Side-chain swaps in a minibinder against the repressor RspR

The surface that this binder covered on RspR, an HTH-type transcriptional repressor from Pseudomonadota, ran from a helix with small and nonpolar residues between charged ones, across a largely hydrophobic loop, to a group of helices bearing polar and aromatic side chains.

Target sequence: MGGRAGHKPCPDDVPHGIPRRSREDKHQMKAPSNLITGEVRTKIRGMILASELKPGQRLIEDDLIQLLGVGRTPVREALLILQGEGFIARNRGWEVQGVDHLQVNAIFESRAAIEAETARLAARKITPEACDALAALIEQMEPSTHLPRLALNRLNSEFHELIVKAADNVVLTQFHERIQFYYWALRIPVMFSDEQLSATNAQHRELLDALRAHDEVRATQIARHHVETTMGIVEPALPR

Starting binder, 65 residues with three helices and a short tail: MEELFQEVLDALGVRNPPPRLYREMRATAKAIYDRLAAGGLTEEAKRLIRIEAAFRIWDIVHGIF

Computed backbone of the complex, before any changes:
């Protein structure tokens, strides 16, 4: 009974790593049979999100193996992925990541600084080809496309990933990924209205105009305002 | 079905969603409910519905900006 051990190498700690895998691993063969790991991941995540596993609760690998009817390797791989997604913490063992909304302002202030500097560097370095790619994403995100929110969220992530790539600063990219992890750990549902989605896509167009013009000052200002707009939408929806 | 859907929204912290977002989440929850409750709405079916609806609806609402 030959097991396939073909999971891609993962970083130990996604807060250092990734806005949900900006690269998607399209350069390699499809990961060999990750169905079991993926199923374990979605089940554990669902149990956390449904409050069957509670913040701070210890997670014992042997208990999860027995509960889910799977081997140790898929469970361990899933827990590593969930740690990177902000659902699991590693502290002398596994536990459900706690949520601390008291830090939301600090996280958004840091996001604003990091994303503004990212936009400034992107304005300096961006190519016409990258601008064309951003323009195509903006067009797909227009309200007239009537995309489901799930598809729209993916396009929005791609838009921002391209800007991070254009900034071409590996250290700043690591800070961007770190702050993204802190944001994910807040578990804020994003409930933009159609009007708010339209307004944020208009900000995408303004940012692209500044990037095409290589206008570092304007790109900085637009990116900072964009983060502040998001905070203004999500902060009133936060629990106390 | 409506009670289970509201329980999932409460667990996710979703309050007063815009109408189009609400319809998308509800359609997602309904598809899960119709599949998992086909053999009867047992307590285990309810548990599985809550778990799957939670993670699928989260993918709809966790989008970053």
């Amino acid at each position: 009974m030959g097991g396939r051990a073909g999971h891609k190498p993962c970083p130990d700690d996604v807060p250092h790593g990734i806005p949900r895998r900006s690269r998607e691993d399209k350069h390699q063969m499809k990961a060999p049979s990750n169905l079991i790991t993926g199923e374990v991941r979605t089940k554990i995540r669902g149990m956390i999100l449904a409050s069957e596993l509670k913040p701070g609760q210890r997670l014992i690998e042997d208990d999860l193996i027995q509960l889910l009817g799977v081997g140790r390797t898929p469970v361990r791989e899933a827990l590593l992925i969930l740690q990177g997604e902000g659902f699991i913490a590693r502290n002398r063992g596994w536990e459900v990541q706690g949520v601390d909304h008291l830090q939301v302002n600090a996280i958004f202030e840091s996001r604003a600084a990091i994303e503004a500097e990212t936009a400034r560097l992107a304005a300096r370095k961006i190519t016409p080809e990258a601008c064309d790619a951003l323009a195509a994403l903006i067009e797909q995100m227009e309200p007239s496309t009537h995309l489901p929110r799930l598809a729209l969220n993916r396009l929005n992530s791609e838009f921002h990933e391209l800007i991070v790539k254009a900034a071409d600063n590996v250290v700043l990219t690591q800070f961007h990924e770190r702050i993204q992890f802190y944001y994910w750990a807040l578990r804020i549902p994003v409930m933009f209205s159609d009007e708010q989605l339209s307004a944020t896509n208009a900000q995408h167009r303004e940012l692209l105009d500044a990037l095409r013009a290589h206008d570092e000052v304007r790109a900085t200002q637009i990116a900072r305002h964009h983060v502040e707009t998001t905070m203004g939408i999500v902060e009133p929806a936060l629990p106390r | 079905m409506e009670e289970l859907f509201q329980e999932v929204l409460d667990a996710l912290g979703v309050r007063n969603p815009p109408p189009r977002l609400y319809r998308e989440m509800r359609a997602t929850a309904k598809a899960i409910y119709d599949r998992l409750a086909a053999g009867g709405l047992t307590e285990e079916a309810k548990r599985l519905i809550r778990i799957e609806a939670a993670f699928r609806i989260w993918d709809i609402v966790h989008g970053i900006f």

Every gain, loss and unchanged result described here was estimated by computation, as was every structure; none was measured.

At the start, the binder's third helix lay along the target's Thr42 to Glu52 stretch and reached its Arg187 to Met191 loop. The second helix met target Arg149, and the tail extended toward target Arg111. Each round made two swaps in the template, meaning the best design so far.

Round 1 tried Leu12Glu + Val61Phe. Leu12, in the first helix, had rested on target Leu49, while Val61, ending the third, touched target Pro189 and paired its backbone with Val190. Predicted binding was greatly reduced, and no reliable pose emerged. A charge against leucine or crowding at the loop could each have been responsible.

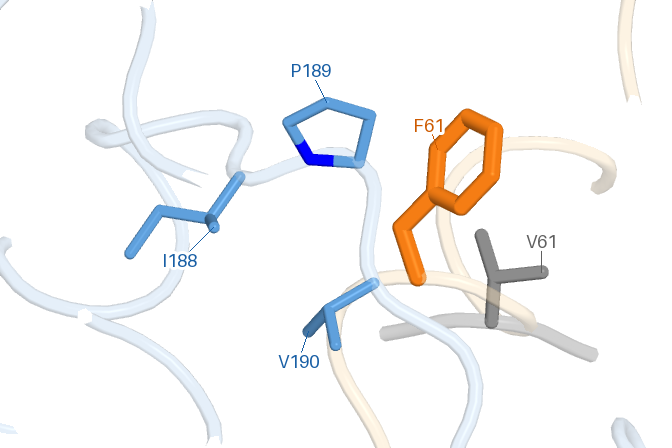
Val61Phe, with the old side chain gray, the new one orange, and target Ile188, Pro189 and Val190 blue. The close-ups each come from a single predicted structure, whose polar contacts are dashed; some don't hold up in repeat predictions, and the text doesn't count them.

Round 2 made Ala11Ile + Trp58Tyr. Ala11 had touched target Ala50, and Trp58 had spanned target Leu49, Phe87, Arg187 and Ile188. The pair scored below the template and could not be placed with confidence. Tyrosine may have covered that broad patch less well than tryptophan.

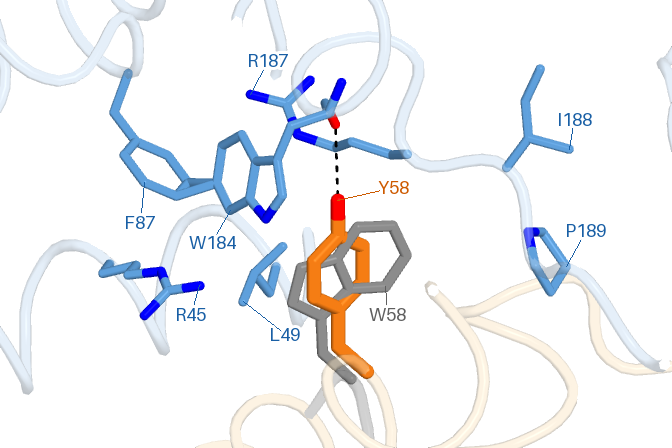
Trp58Tyr among target Leu49, Phe87, Arg187 and Ile188.

Round 3 put Gly13Pro + Pro17Val into the binder's first loop, where the old residues only grazed target Pro189 and Met191, respectively. The predicted effect was strongly negative, with the pose uncertain. Such faint contacts explained little, though moving glycine and proline could have reshaped the loop.

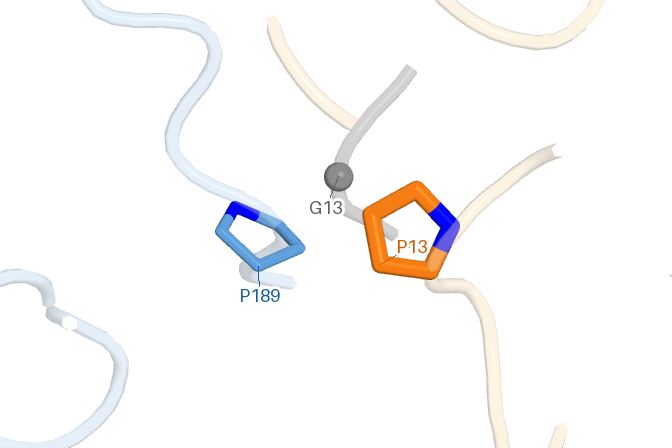
Gly13Pro beside target Pro189.

Round 4 changed the tail with Gly63Pro + Ile64Ser. Gly63 had brushed target Tyr183 and Val190; Ile64 lay on target Tyr183 and Trp184, its backbone hydrogen-bonded to Asn156. Predicted binding improved, and this became the template. Pro63 settled against target Asn153 and Val190, Ser64 kept the backbone bond, and binder His62 gained contacts with target Ile188 and Pro189. Proline may have steadied the tail, although its contribution could not be separated from serine's.

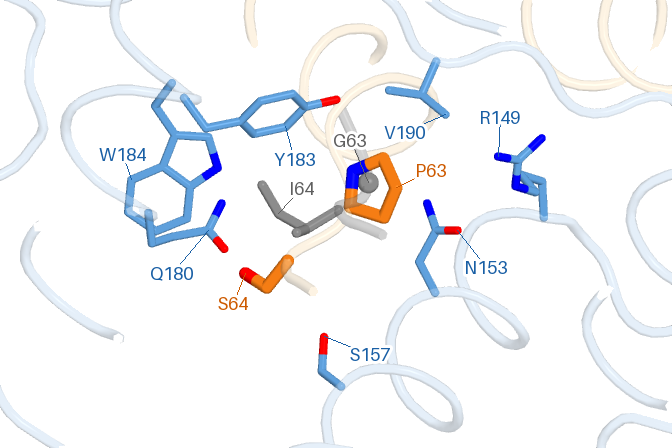
Gly63Pro + Ile64Ser near target Asn153, Tyr183, Trp184 and Val190.

Round 5 tested Asp10Glu + Phe65Tyr. Asp10 had no lasting contact, while Phe65 now lay against target Arg111, Tyr183 and Thr230. Predicted binding was essentially unchanged, so the template stayed. Tyr65 touched target His160 and bonded through its backbone to Arg111, but binder His62 lost its new loop contacts, perhaps an even trade.

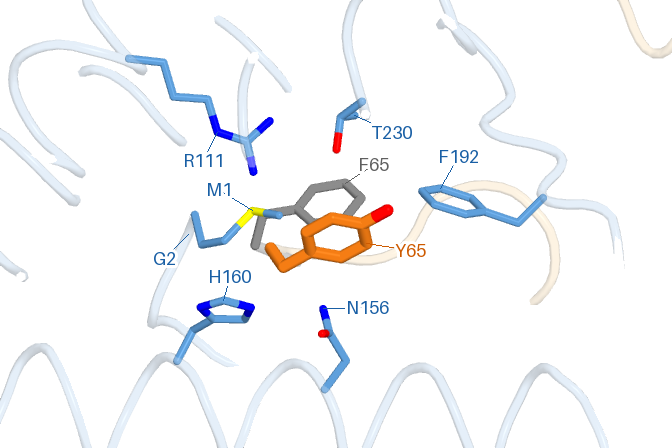
Phe65Tyr with target Arg111, Asn156, His160 and Thr230.

Round 6 brought Arg47Asn + Phe65Val. Arg47, in the third helix, had formed a salt bridge with target Glu52, and Phe65 sat as before. The design scored far below the template and gave no dependable pose. Losing the charge pair, the aromatic ring or both was the likely cost.

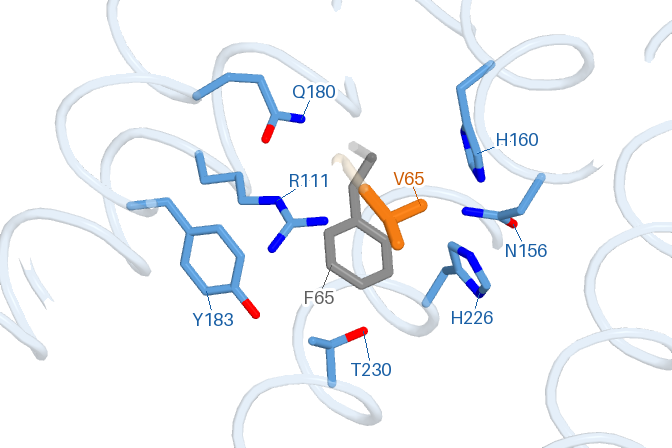
Phe65Val near target Arg111, Tyr183 and Thr230.

Round 7 made Ala31Lys + His62Arg. Ala31, in the second helix, had no steady partner; His62 lay along target Arg187 to Pro189. This pair outperformed the template in silico and replaced it. Lys31 also found no partner, and Arg62 sat near target Arg45, a like charge that hardly explained the gain. The benefit may have been indirect, since binder Trp58 picked up target Ile188 and Pro189.

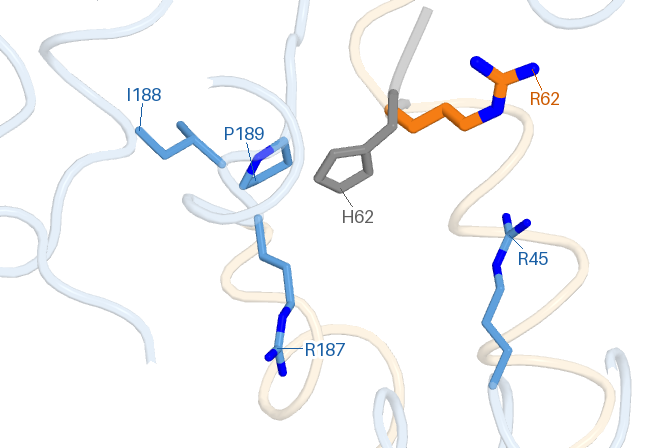
His62Arg with target Arg45, Arg187, Ile188 and Pro189.

Round 8 combined Phe55Asp + Phe65Tyr. In this template, Phe55 of the third helix leaned on target Thr42 and Arg45, and Phe65 on target Glu115 and His160. The swaps were predicted to boost binding greatly, and both were carried forward. Asp55 formed a salt bridge with target Arg45, while Tyr65 hydrogen-bonded to target Glu115 and added contacts with His226 and Val227. Both plausibly supplied a partner for a charged group. The neutral result in round 5 hinted that aspartate mattered more, but that tyrosine had different company and lacked the Glu115 bond.

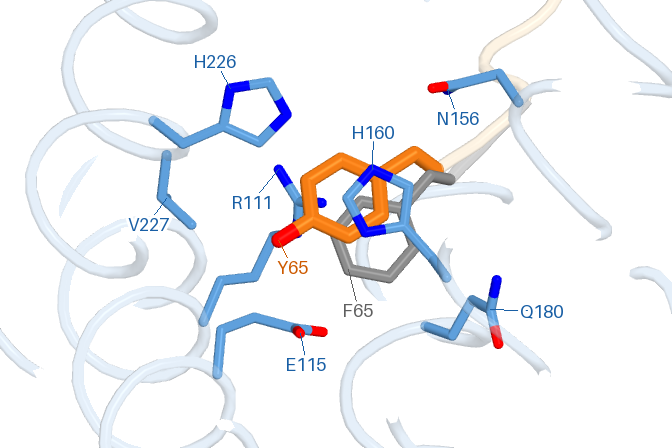
Phe65Tyr among target Arg111, Glu115, His160, His226 and Val227.

Round 9 tried Val61Thr + Pro63Ile. Val61 still held target Pro189 and Val190, and Pro63 now nestled against target Tyr183, Trp184 and Val190. Predicted binding was sharply reduced. Thr61 preserved valine's contacts, but Ile63 moved onto target Asn156 and Phe192, and binder Ser64 lost its hydrogen bonds to target Asn156 and Ser157. A rearranged tail seemed a likely cause, though threonine's polarity may also have hurt.

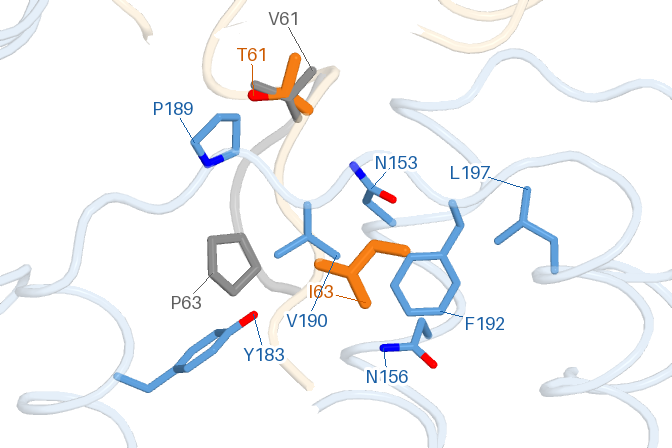
Val61Thr + Pro63Ile near target Asn156, Tyr183, Pro189, Val190 and Phe192.

Round 10 restored two starting residues with Pro63Gly + Tyr65Phe, replacing the proline against target Tyr183 and Trp184 and the tyrosine bonded to target Glu115. The result underperformed in silico. Gly63 made only glancing contact, and Phe65, lacking the hydroxyl, shifted toward target Ile179, Gln180 and Tyr183. This suggested value in a stiff tail with a polar anchor.

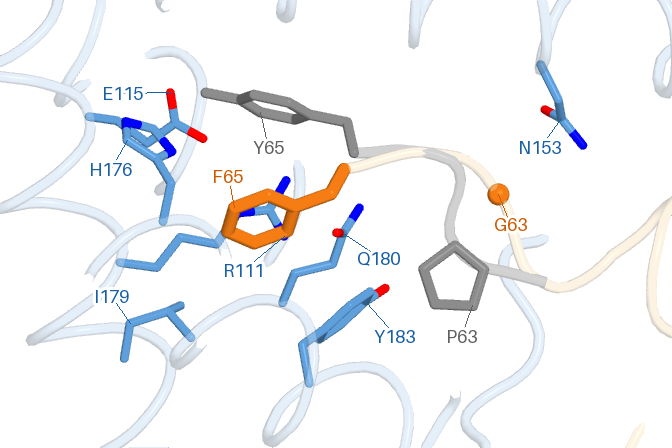
Pro63Gly + Tyr65Phe with target Arg111, Glu115, Asn153 and Tyr183.

Round 11 made Glu24Met + Ile51Tyr. Glu24, in the second helix, had hydrogen-bonded to the target backbone at Arg149 and Leu150, while Ile51 covered target Gly46 and Met47. The predicted effect was large and negative. The binder shifted, Met24 held no steady contact, and binder Val14 left the target loop, though Tyr51 kept isoleucine's partners. Methionine presumably could not replace a carboxylate as an acceptor for backbone amides.

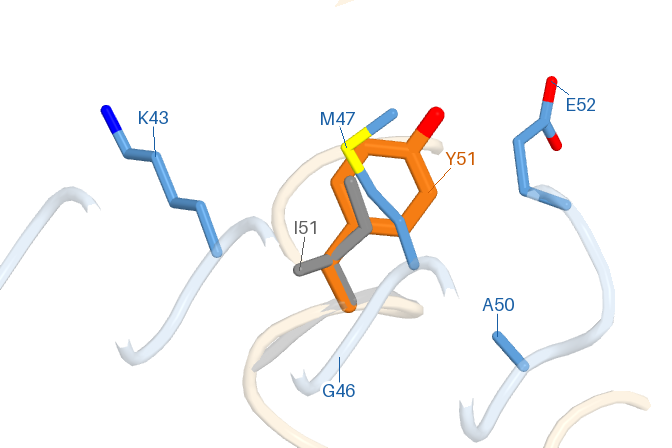
Ile51Tyr near target Gly46, Met47 and Glu52, with the old binder laid onto the new pose.

Round 12 tested Glu24Pro + Tyr65Leu, exchanging that same glutamate and the tyrosine that met target Glu115 and His160. It scored far below the template. The pose moved again, with Pro24 disengaged and Leu65 touching only target Tyr183. Two anchors had probably gone at once, and proline may also have distorted the helix.

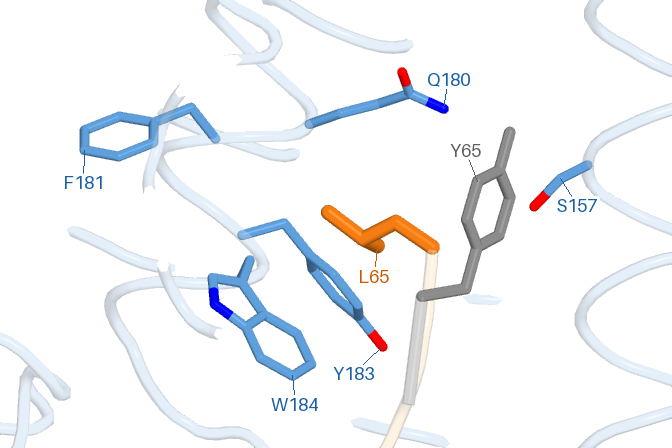
Tyr65Leu near target Gln180, Tyr183 and Trp184, with the old binder overlaid on the new pose.

Round 13 introduced Arg15Asp + Ala54Phe. Arg15, in the first loop, had bonded to the backbone of target Ala237, and Ala54 fitted against target Leu49 and Ala50. The swaps were predicted to diminish binding severely, and no trustworthy pose remained. A phenyl ring may not have fitted between the helices, and aspartate could not donate arginine's hydrogen bond.

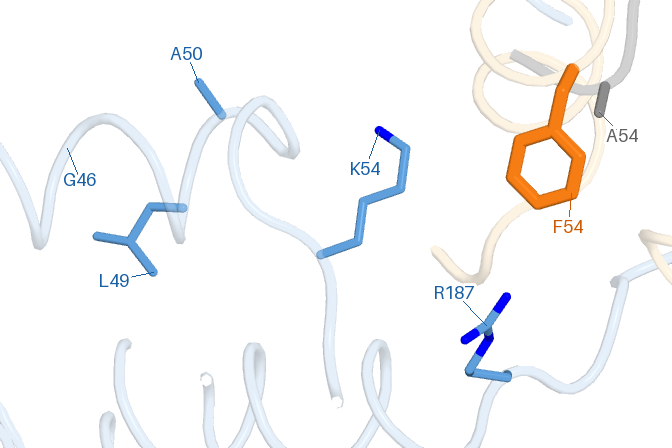
Ala54Phe facing target Gly46, Leu49 and Ala50.

Round 14 tried Ala11Leu + Trp58Glu. Ala11 touched target Ala50, and Trp58 bridged target Leu49, Phe87 and Arg187 to Pro189. The variant underperformed by a wide margin in silico. Leu11 kept alanine's contact, whereas Glu58 reached target Arg45, Leu49 and Phe87 but let go of the loop. Losing the indole was the likely problem, although, as in round 2, binder position 11 had also grown.

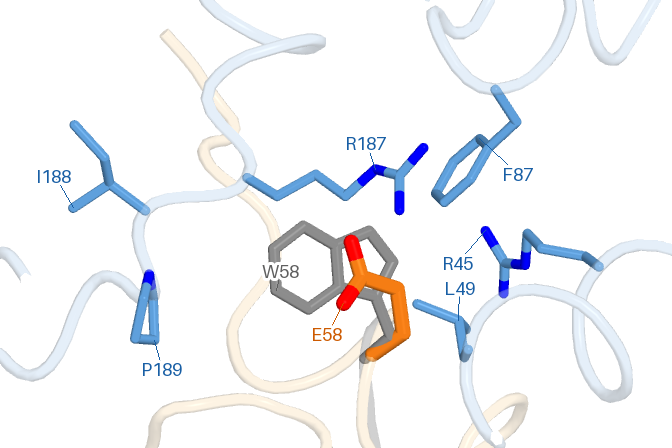
Trp58Glu among target Arg45, Leu49, Phe87 and Arg187 to Pro189.

Round 15 made Glu24Asp + Ser64Leu. Glu24 held the target backbone at Arg149 and Leu150, and Ser64 engaged target Asn153, Asn156 and Ser157. Predicted binding was much reduced. In a shifted pose, Asp24 had no stable partner and Leu64 touched only target Val190. Aspartate kept the charge but perhaps lacked the reach, and leucine offered no hydroxyl.

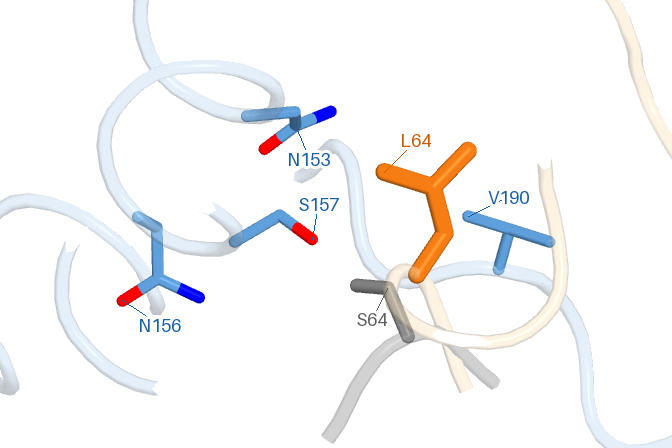
Ser64Leu near target Asn153, Asn156, Ser157 and Val190, with the old binder superposed on the new pose.

The best design was therefore the template from round 8, carrying Ala31Lys + Phe55Asp + His62Arg + Gly63Pro + Ile64Ser + Phe65Tyr. It scored far above the start, with a confidently predicted interface.

Final sequence: MEELFQEVLDALGVRNPPPRLYREMRATAKKIYDRLAAGGLTEEAKRLIRIEAADRIWDIVRPSY

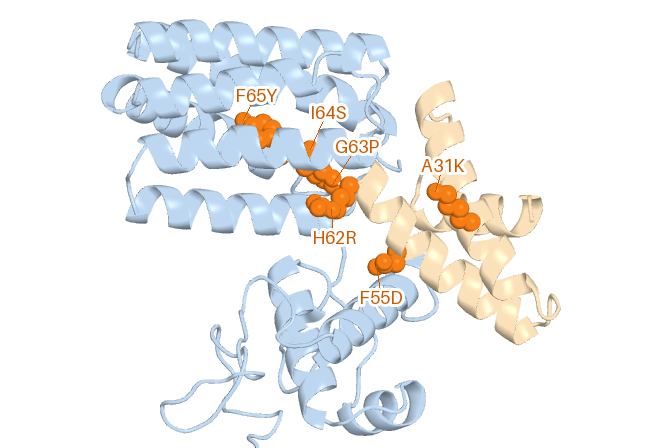
The whole final complex, with the target pale blue, the binder pale orange and side chains that differ from the start as orange spheres.

Because the swaps came in pairs, preferences at single positions remained inferences. Along the binder's third helix, the predictions favored Trp58 spanning target Leu49, Phe87 and the hydrophobic loop, an acid at 55 facing target Arg45, a small residue at 54, and Arg47 opposite target Glu52. They favored aliphatic side chains at binder positions 12, 51 and 61, and a full-length glutamate at 24 to reach the target backbone at Arg149 and Leu150. In the tail, they favored a rigid Pro63, a small polar Ser64 by target Asn156, and Tyr65 bonded to target Glu115. The changes to avoid, by these predictions, were extra bulk where the chains already fitted closely, charge on the nonpolar patches, an aliphatic residue at binder position 65, and disturbance of the binder's first loop.